Researcher: This site on a bacterial BlaI/MecI/CopY family transcriptional regulator mixes oily helix surfaces with charged side chains and exposed backbone. How does a nanobody cover the oily parts while giving the polar groups partners in place of water?

The target is: MKPTDAELEILHVLWANGPSTVRQVHENLSQSRDIGYTTALKLMQIMHEKGLLTRDTDPERNSRSHTYSAAVTEEDTQRGLVDRFVETAFRGSASKLVMQVLGQHKASRQELDEIKDLLSRLDSE

The starting nanobody is: QLQLVESGGGLVQAGGSMRLSCAASQNIRFLGIGWHRQAPGKQRELVAKIVNILEAYADSVKGRFTISRDNTKNTVYLQMNSLKVEDTAVYYCAAENLFSGEEYWGQGTQVTVSS

Computed backbone of the complex, before any changes:
């Protein structure tokens, strides 16, 4: 799954506010950047087709009043980011990089264990 | 569109310290963000990068430089200690969406280390 920056902004709104209509997301995004309603609508429809969002299926709602939810969690998205970075650095670095876990970061214990486990497997190879 | 603004560069004596700052115009929690440098006549090289809780450093700066970030200020810092003349370069803040491959670059800030 490869969310763009615009798609990540929409996911962030939904993680923060919960299920939202396109209008509600658009109003939130418009606080920080110039974006049209139809652009937000198109992005959220595309994100639903990509599997990044779920949409309510209540037959009593028309398409303009659909409520969207993030189909991926913030935690899983962060894990995907880390996995992508480690994979890229392992495969293609022209210069050797030394990686370490940020000890001051407020990651969950599970996240820390998963990342340390990943790094241990790469080091043993 | 994401904008990156560096600050903190300048002239410093060898053995000294300096901190660079990079302020981002948008949320940086889902970006890989860090610092590259280019010395005169050399290729631009990665210095340090932070991705979530992972920090990566070039061998040449490990133990001397520390990258950190403040997500509430959307700012990334590079603390440079025990500076050497060979650290002289233009330092660029760069951000990358690791999912899409989109890249963003700052204007660069000169760091000059004198003996």
């Amino acid at each position: 799954m490869k969310p763009t920056d615009a798609e990540l902004e929409i996911l962030h709104v939904l993680w923060a506010n919960g299920p939202s209509t396109v209008r509600q997301v658009h109003e939130n995004l418009s606080q920080s950047r110039d974006i049209g309603y139809t652009t937000a609508l198109k992005l959220m429809q595309i994100m639903h087709e990509k599997g990044l969002l779920t949409r309510d299926t209540d037959p009593e709602r028309n398409s303009r009043s659909h409520t969207y939810s993030a189909a991926v969690t913030e935690e899983d998205t962060q894990r995907g980011l880390v996995d992508r970075f480690v994979e890229t650095a392992f495969r293609g670095s022209a210069s050797k990089l030394v990686m370490q876990v940020l000890g001051q970061h407020k990651a969950s214990r599970q996240e820390l264990d998963e990342i340390k486990d990943l790094l241990s497997r790469l080091d043993s190879e | 569109q994401l904008q990156l603004v560096e600050s903190g560069g300048g002239l410093v004596q060898a053995g000294g310290s300096m901190r660079l700052s990079c302020a981002a115009s948008q949320n940086i929690r889902f970006l890989g963000i860090g610092w590259h440098r280019q010395a005169p006549g050399k290729q631009r090289e990665l210095v340090a990068k932070i991705v979530n809780i992972l920090e990566a450093y070039a061998d040449s700066v490990k133990g001397r430089f520390t990258i950190s970030r403040d997500n509430t200020k959307n700012t990334v810092y590079l603390q440079m200690n025990s500076l050497k003349v060979e650290d002289t370069a233009v330092y660029y803040c760069a951000a990358e969406n690791l999912f899409s491959g989109e890249e963003y670059w700052g204007q660069g800030t000169q760091v000059t280390v004198s003996s």

Modeller: Its CDR2 lies against target L81, V82 and F85 and pairs with the backbone around target Q100. CDR3 reaches target P3 and D5, while CDR1 meets target L8 and W15. Numbering is sequential along each chain, with no antibody scheme. All structures and binding effects here are computed and would need confirming by experiment. Each round builds on the reference, the best design so far, and is compared with it.

Researcher: Round one is I53D in CDR2. What does the isoleucine touch?

Modeller: It rests against target V101, H105 and I115, and its backbone hydrogen-bonds to that of target L102. The variant is predicted to bind more weakly, and its pose is uncertain. In this background, trading nonpolar contact for a charge probably costs more than it returns.

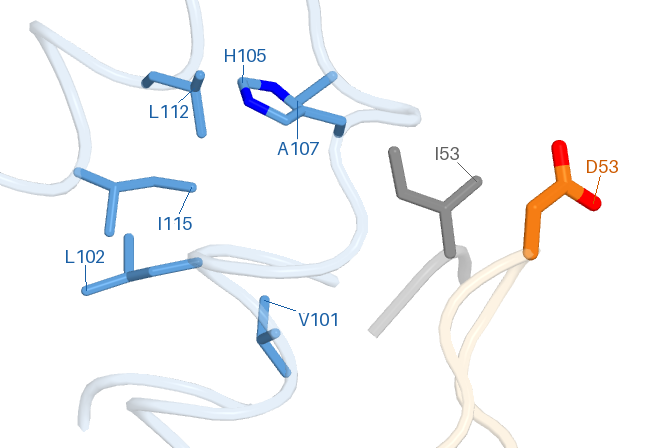
I53D near target V101, H105 and I115, with the old side chain gray, the new one orange and target residues blue. These views use one predicted model apiece and draw its polar contacts as dashes; the text follows the consensus of the predictions, so the two can differ.

Researcher: What about I53V+Y104F?

Modeller: Alongside that same isoleucine, this changes CDR3's Y104, which touches and hydrogen-bonds to target D5. The modelled interaction gets weaker, with no reliable geometry. Valine has less reach and phenylalanine lacks the hydroxyl, so either could be responsible.

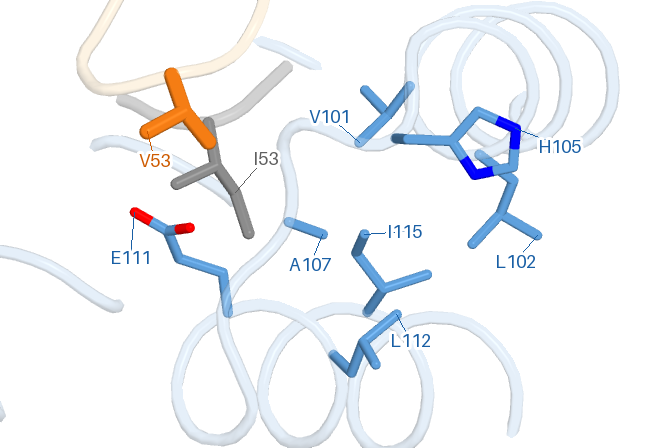
I53V with target V101, L102, H105 and I115.

Researcher: And F99N?

Modeller: CDR3's F99 sits among target K2, P3, T77, G80 and L81. The mutation is predicted to diminish binding greatly. The asparagine cannot be placed with confidence, but a small polar amide seems a poor substitute for a ring bridging the target's N-terminal loop and a helix.

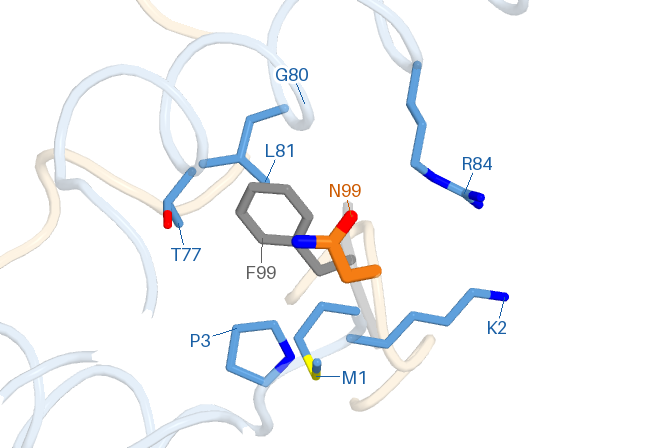
F99N among target K2, P3, T77, G80 and L81.

Researcher: What happens with N52L+F99N?

Modeller: Besides replacing that ring, this changes CDR2's N52, which hydrogen-bonds to target Q78 and touches target V82. The pair is predicted to bind far more weakly, and its contacts are unclear. F99N alone already carries a large penalty, so this says little about the leucine.

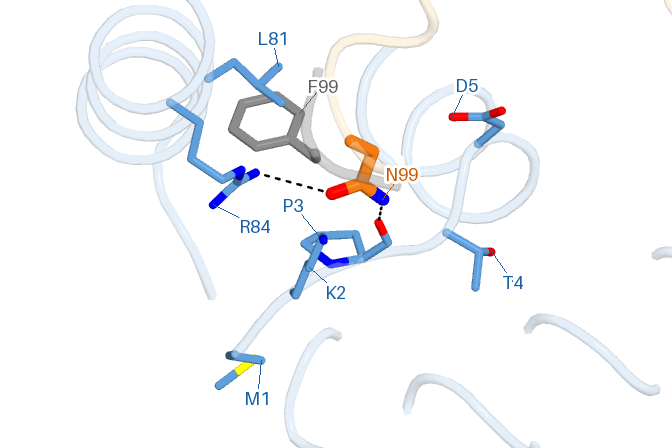
F99N near target K2, P3, L81 and R84.

Researcher: Round five is N97D+F99N.

Modeller: CDR3's N97, close to the same ring, hydrogen-bonds to target D5 and the backbone of target P3. The combination is predicted to destabilize the complex severely. No dependable pose emerges. An acid beside target D5 could add repulsion, but its effect cannot be separated from losing the ring.

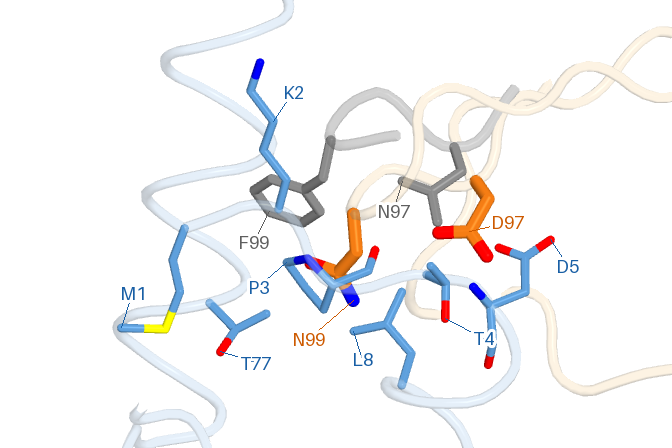
N97D+F99N overlaid on the reference pose, near target P3, D5 and T77.

Researcher: What does N52L do alone?

Modeller: It removes the amide that bonds to target Q78, and the modelled interaction gets much weaker. The new arrangement is uncertain. Leucine is similar in size but its side chain cannot hydrogen-bond, which suggests that the polar contact matters.

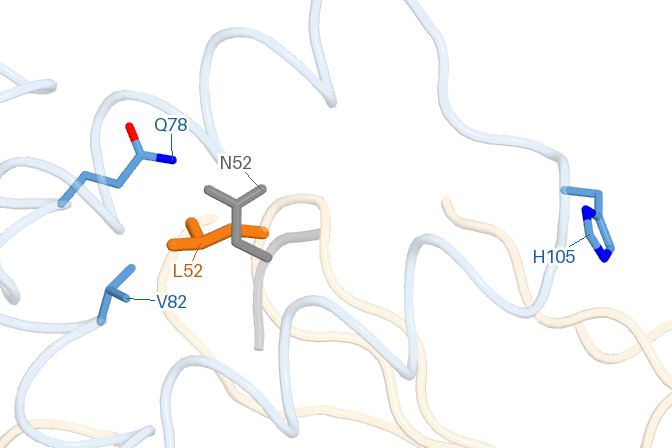
N52L beside target Q78, V82 and H105.

Researcher: How about R29A in CDR1?

Modeller: The arginine forms a salt bridge with target E74, and its backbone bonds to target Q78. Predicted binding is essentially unchanged, so the starting design remains the reference. Alanine keeps the backbone bond, while the salt bridge goes and binder L54 loses contact with target L119. The bridge may be worth little because water competes for both charges.

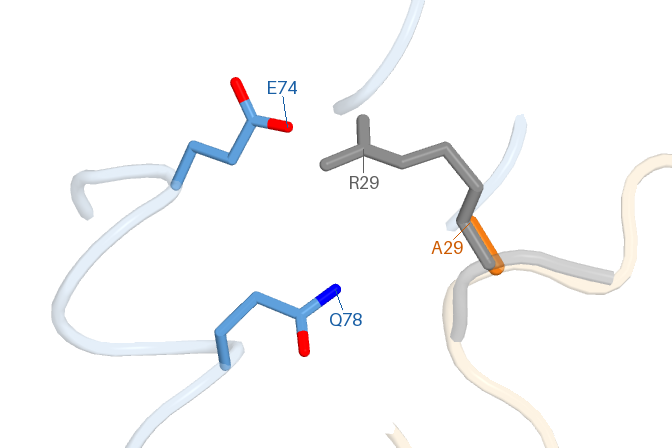
R29A beside target E74 and Q78.

Researcher: Round eight is V51L.

Modeller: This CDR2 valine lies against target L81 and F85. The variant is predicted to bind far more tightly and becomes the reference. Leucine touches the same two residues, and its extra reach plausibly fills the space better. CDR1 also shifts: binder R29 and F30 gain contact with target H12, and the latter reaches target L81. Both leave target E74, and the arginine loses its bond to target Q78. The gain may therefore not be purely local.

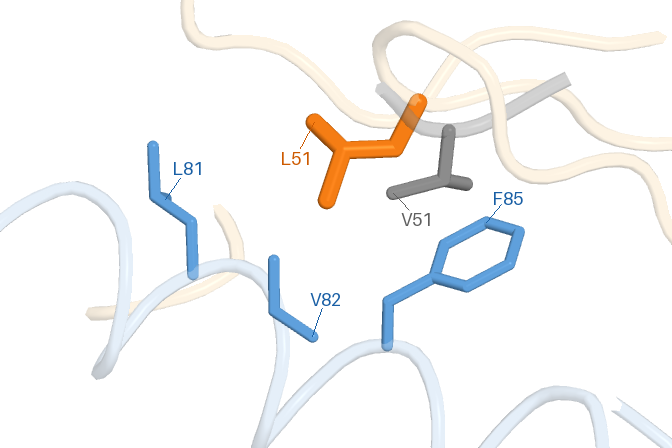
V51L against target L81, V82 and F85.

Researcher: With V51L in place, what does K49V do?

Modeller: CDR2's K49 leans on target F85. The mutation is predicted to diminish binding sharply, leaving no trustworthy pose. Lysine has a long hydrocarbon stem beneath its charge, and valine may be too short to reach the ring.

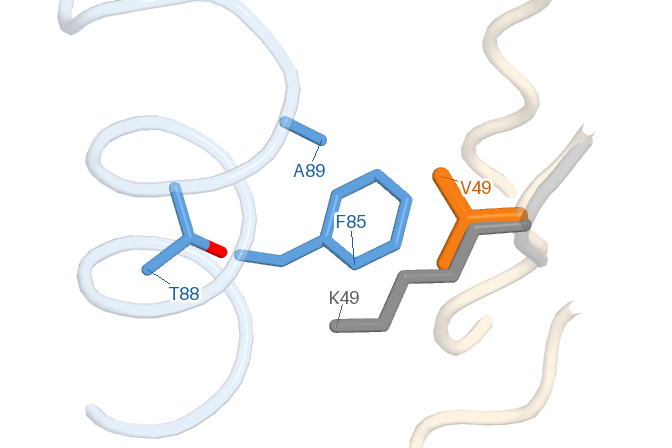
K49V overlaid on the reference pose, near target F85, T88 and A89.

Researcher: And E55A?

Modeller: In the current reference, CDR2's E55 only grazes target Q100. The mutation is predicted to stabilize the complex, so it joins V51L in the reference. Binder A55 makes a backbone-to-backbone hydrogen bond with target Q100 and touches target L102, which binder I50 now meets too. Removing a large, poorly engaged acid may let the backbones settle together.

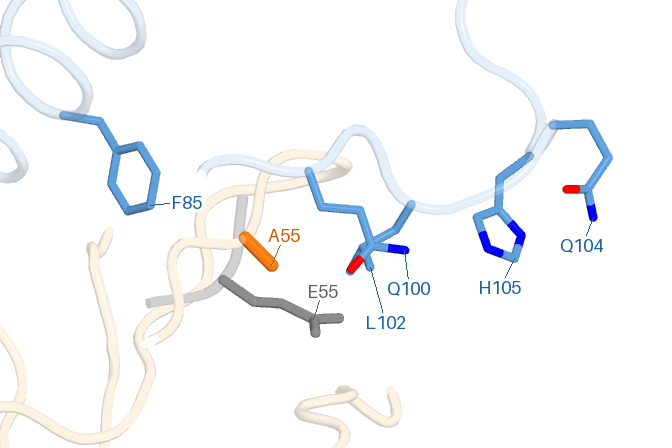
E55A near target Q100 and L102.

Researcher: How does F99N fare on this reference?

Modeller: Here the ring touches target L8 and R84 as well as its earlier partners. The variant is again predicted to bind much more weakly. Its contacts are unresolved, but the changes in CDR2 apparently cannot make up for an emptied CDR3 site.

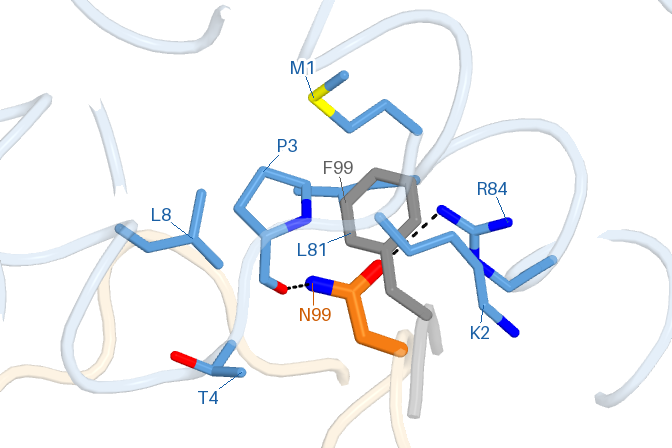
F99N among target P3, L8, L81 and R84.

Researcher: What about N97D by itself?

Modeller: Binder N97 still bonds to target D5 and the backbone of target P3. The modelled interaction gets far weaker, with no clear pose. Aspartate has nearly the same shape but cannot donate those hydrogen bonds, and its charge probably repels target D5.

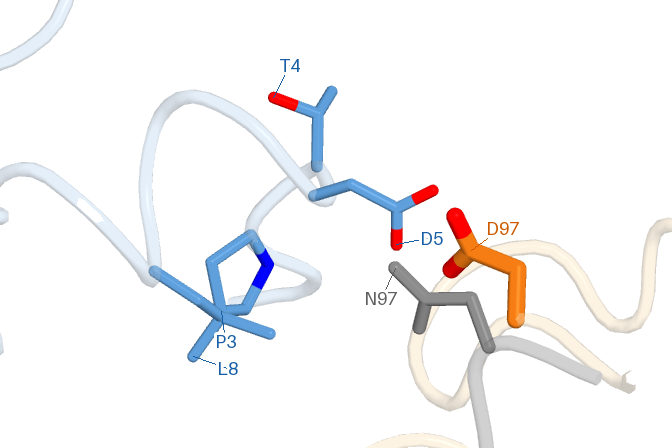
N97D overlaid on the reference pose, beside target P3, T4 and D5.

Researcher: Round thirteen is A55V+A56I.

Modeller: Binder A55 meets target Q100 and L102, while its CDR2 neighbour A56 brushes target F85, A89, V98 and M99. The pair is predicted to destabilize the complex greatly. Neither new residue can be positioned reliably. Branched side chains might crowd the backbone pairing, though neither mutation is isolated here.

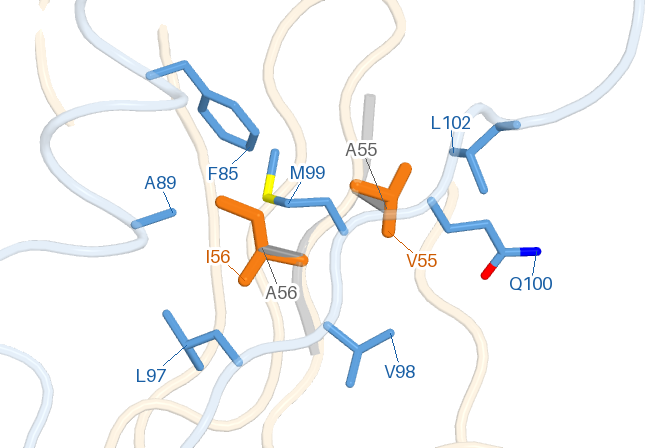
A55V+A56I overlaid on the reference pose, near target F85, V98, Q100 and L102.

Researcher: What follows from N97G?

Modeller: This removes the side chain linking CDR3 to target P3 and D5. The variant is predicted to bind far more weakly, and its geometry is uncertain. Glycine adds no charge, so repulsion cannot explain both substitutions here. The missing amide is the likely common cause.

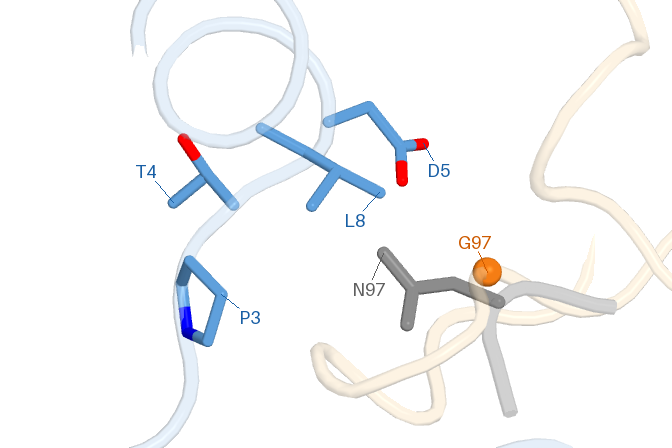
N97G beside target P3, D5 and L8.

Researcher: And I50Y?

Modeller: CDR2's I50 rests on target L102. The mutation is predicted to diminish binding severely. Tyrosine might be too bulky or might disturb the nanobody itself, but there are no dependable contacts to settle the cause.

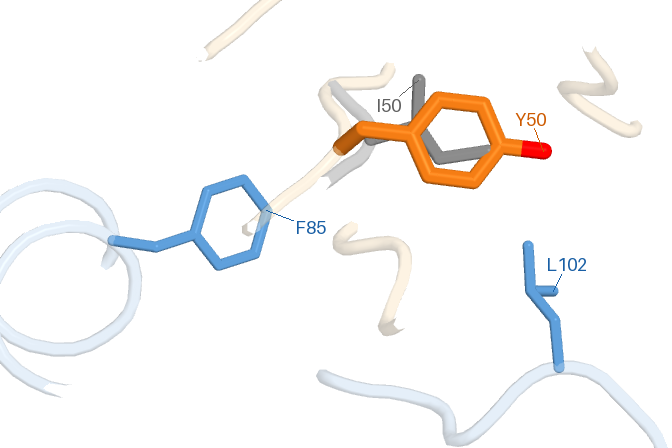
I50Y overlaid on the reference pose, with target F85 and L102.

Researcher: What does L51G do?

Modeller: Binder L51 now covers target L81, V82 and F85. The modelled interaction gets much weaker. The pose is unclear, but leucine outranks both valine and glycine, which fits a need to fill this nonpolar space.

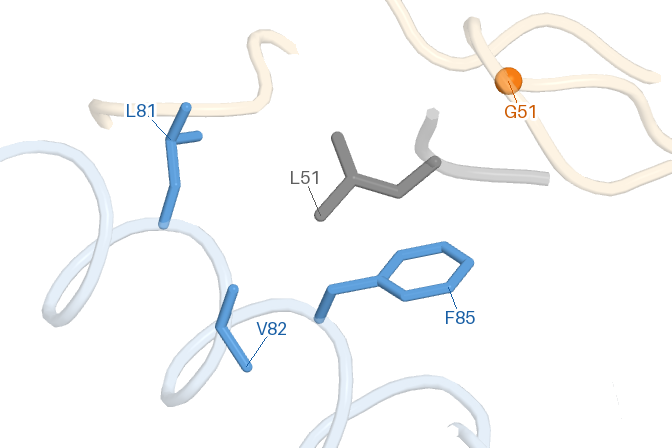
L51G against target L81, V82 and F85.

Researcher: How about G32A+I53D?

Modeller: CDR1's G32 has no persistent target contact. Binder I53 touches target V101 and I115 and pairs with the backbone of target L102. Together the mutations are predicted to boost binding, and both enter the reference.

Binder A32 just brushes target F85, while binder D53 lightly touches target Q100, V101, L102 and H105. Elsewhere, binder E102 gains a hydrogen bond to the backbone of target D5, and binder Y104 settles against that residue. Binder F30 and Y57 lose contact with target E9 and Q100 respectively, and binder D59 loses a backbone bond to target K96.

These contacts do not clearly explain the gain. Alanine may steady CDR1, and I53D alone is unfavorable in round one. But that is a different background, and G32A never appears alone, so the credit stays with the pair.

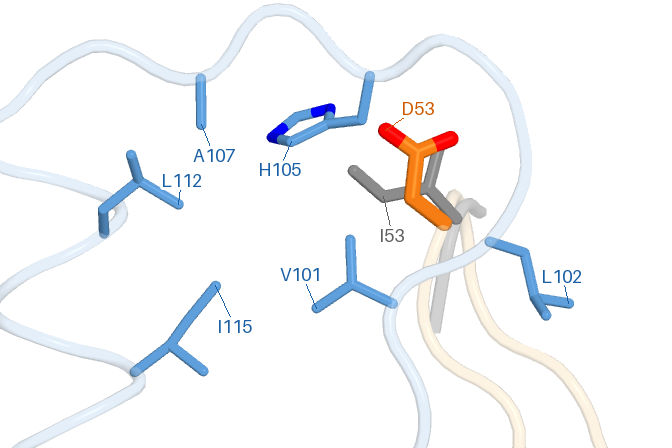
I53D near target V101, L102, H105 and I115.

Researcher: Which design ranks best overall?

Modeller: The one carrying G32A+V51L+I53D+E55A. It is predicted to bind far more tightly than the start, and its interface is modelled with confidence.

Its sequence is: QLQLVESGGGLVQAGGSMRLSCAASQNIRFLAIGWHRQAPGKQRELVAKILNDLAAYADSVKGRFTISRDNTKNTVYLQMNSLKVEDTAVYYCAAENLFSGEEYWGQGTQVTVSS

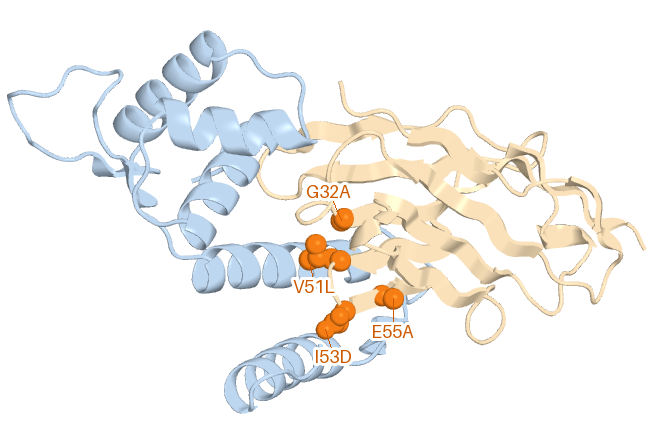
The whole final complex, with the target pale blue, the binder pale orange and the side chains of G32A+V51L+I53D+E55A as orange spheres.

Researcher: So what does this target want from a binder?

Modeller: The predictions favor well-fitted nonpolar cover on the helix bearing target L81, V82 and F85. On the binder, that means leucine at 51, the long stem of K49, and the F99 ring reaching across to the target's N-terminal loop. Binder F30, L54 and L98 add contact, though no round changes them.

Around that core, the predictions favor amides at binder 52 and 97, the first facing target Q78 and the second target P3 and D5. They also favor alanine at binder 55, where the backbones approach each other. Binder 53 depends on context, with aspartate favored only as part of G32A+I53D, and the starting salt bridge from binder R29 appears dispensable.

The binder changes to avoid are shortening 49 or 51, putting tyrosine at 50, enlarging 55 and 56 together, removing either amide, and trading the ring at 99 for a small polar side chain.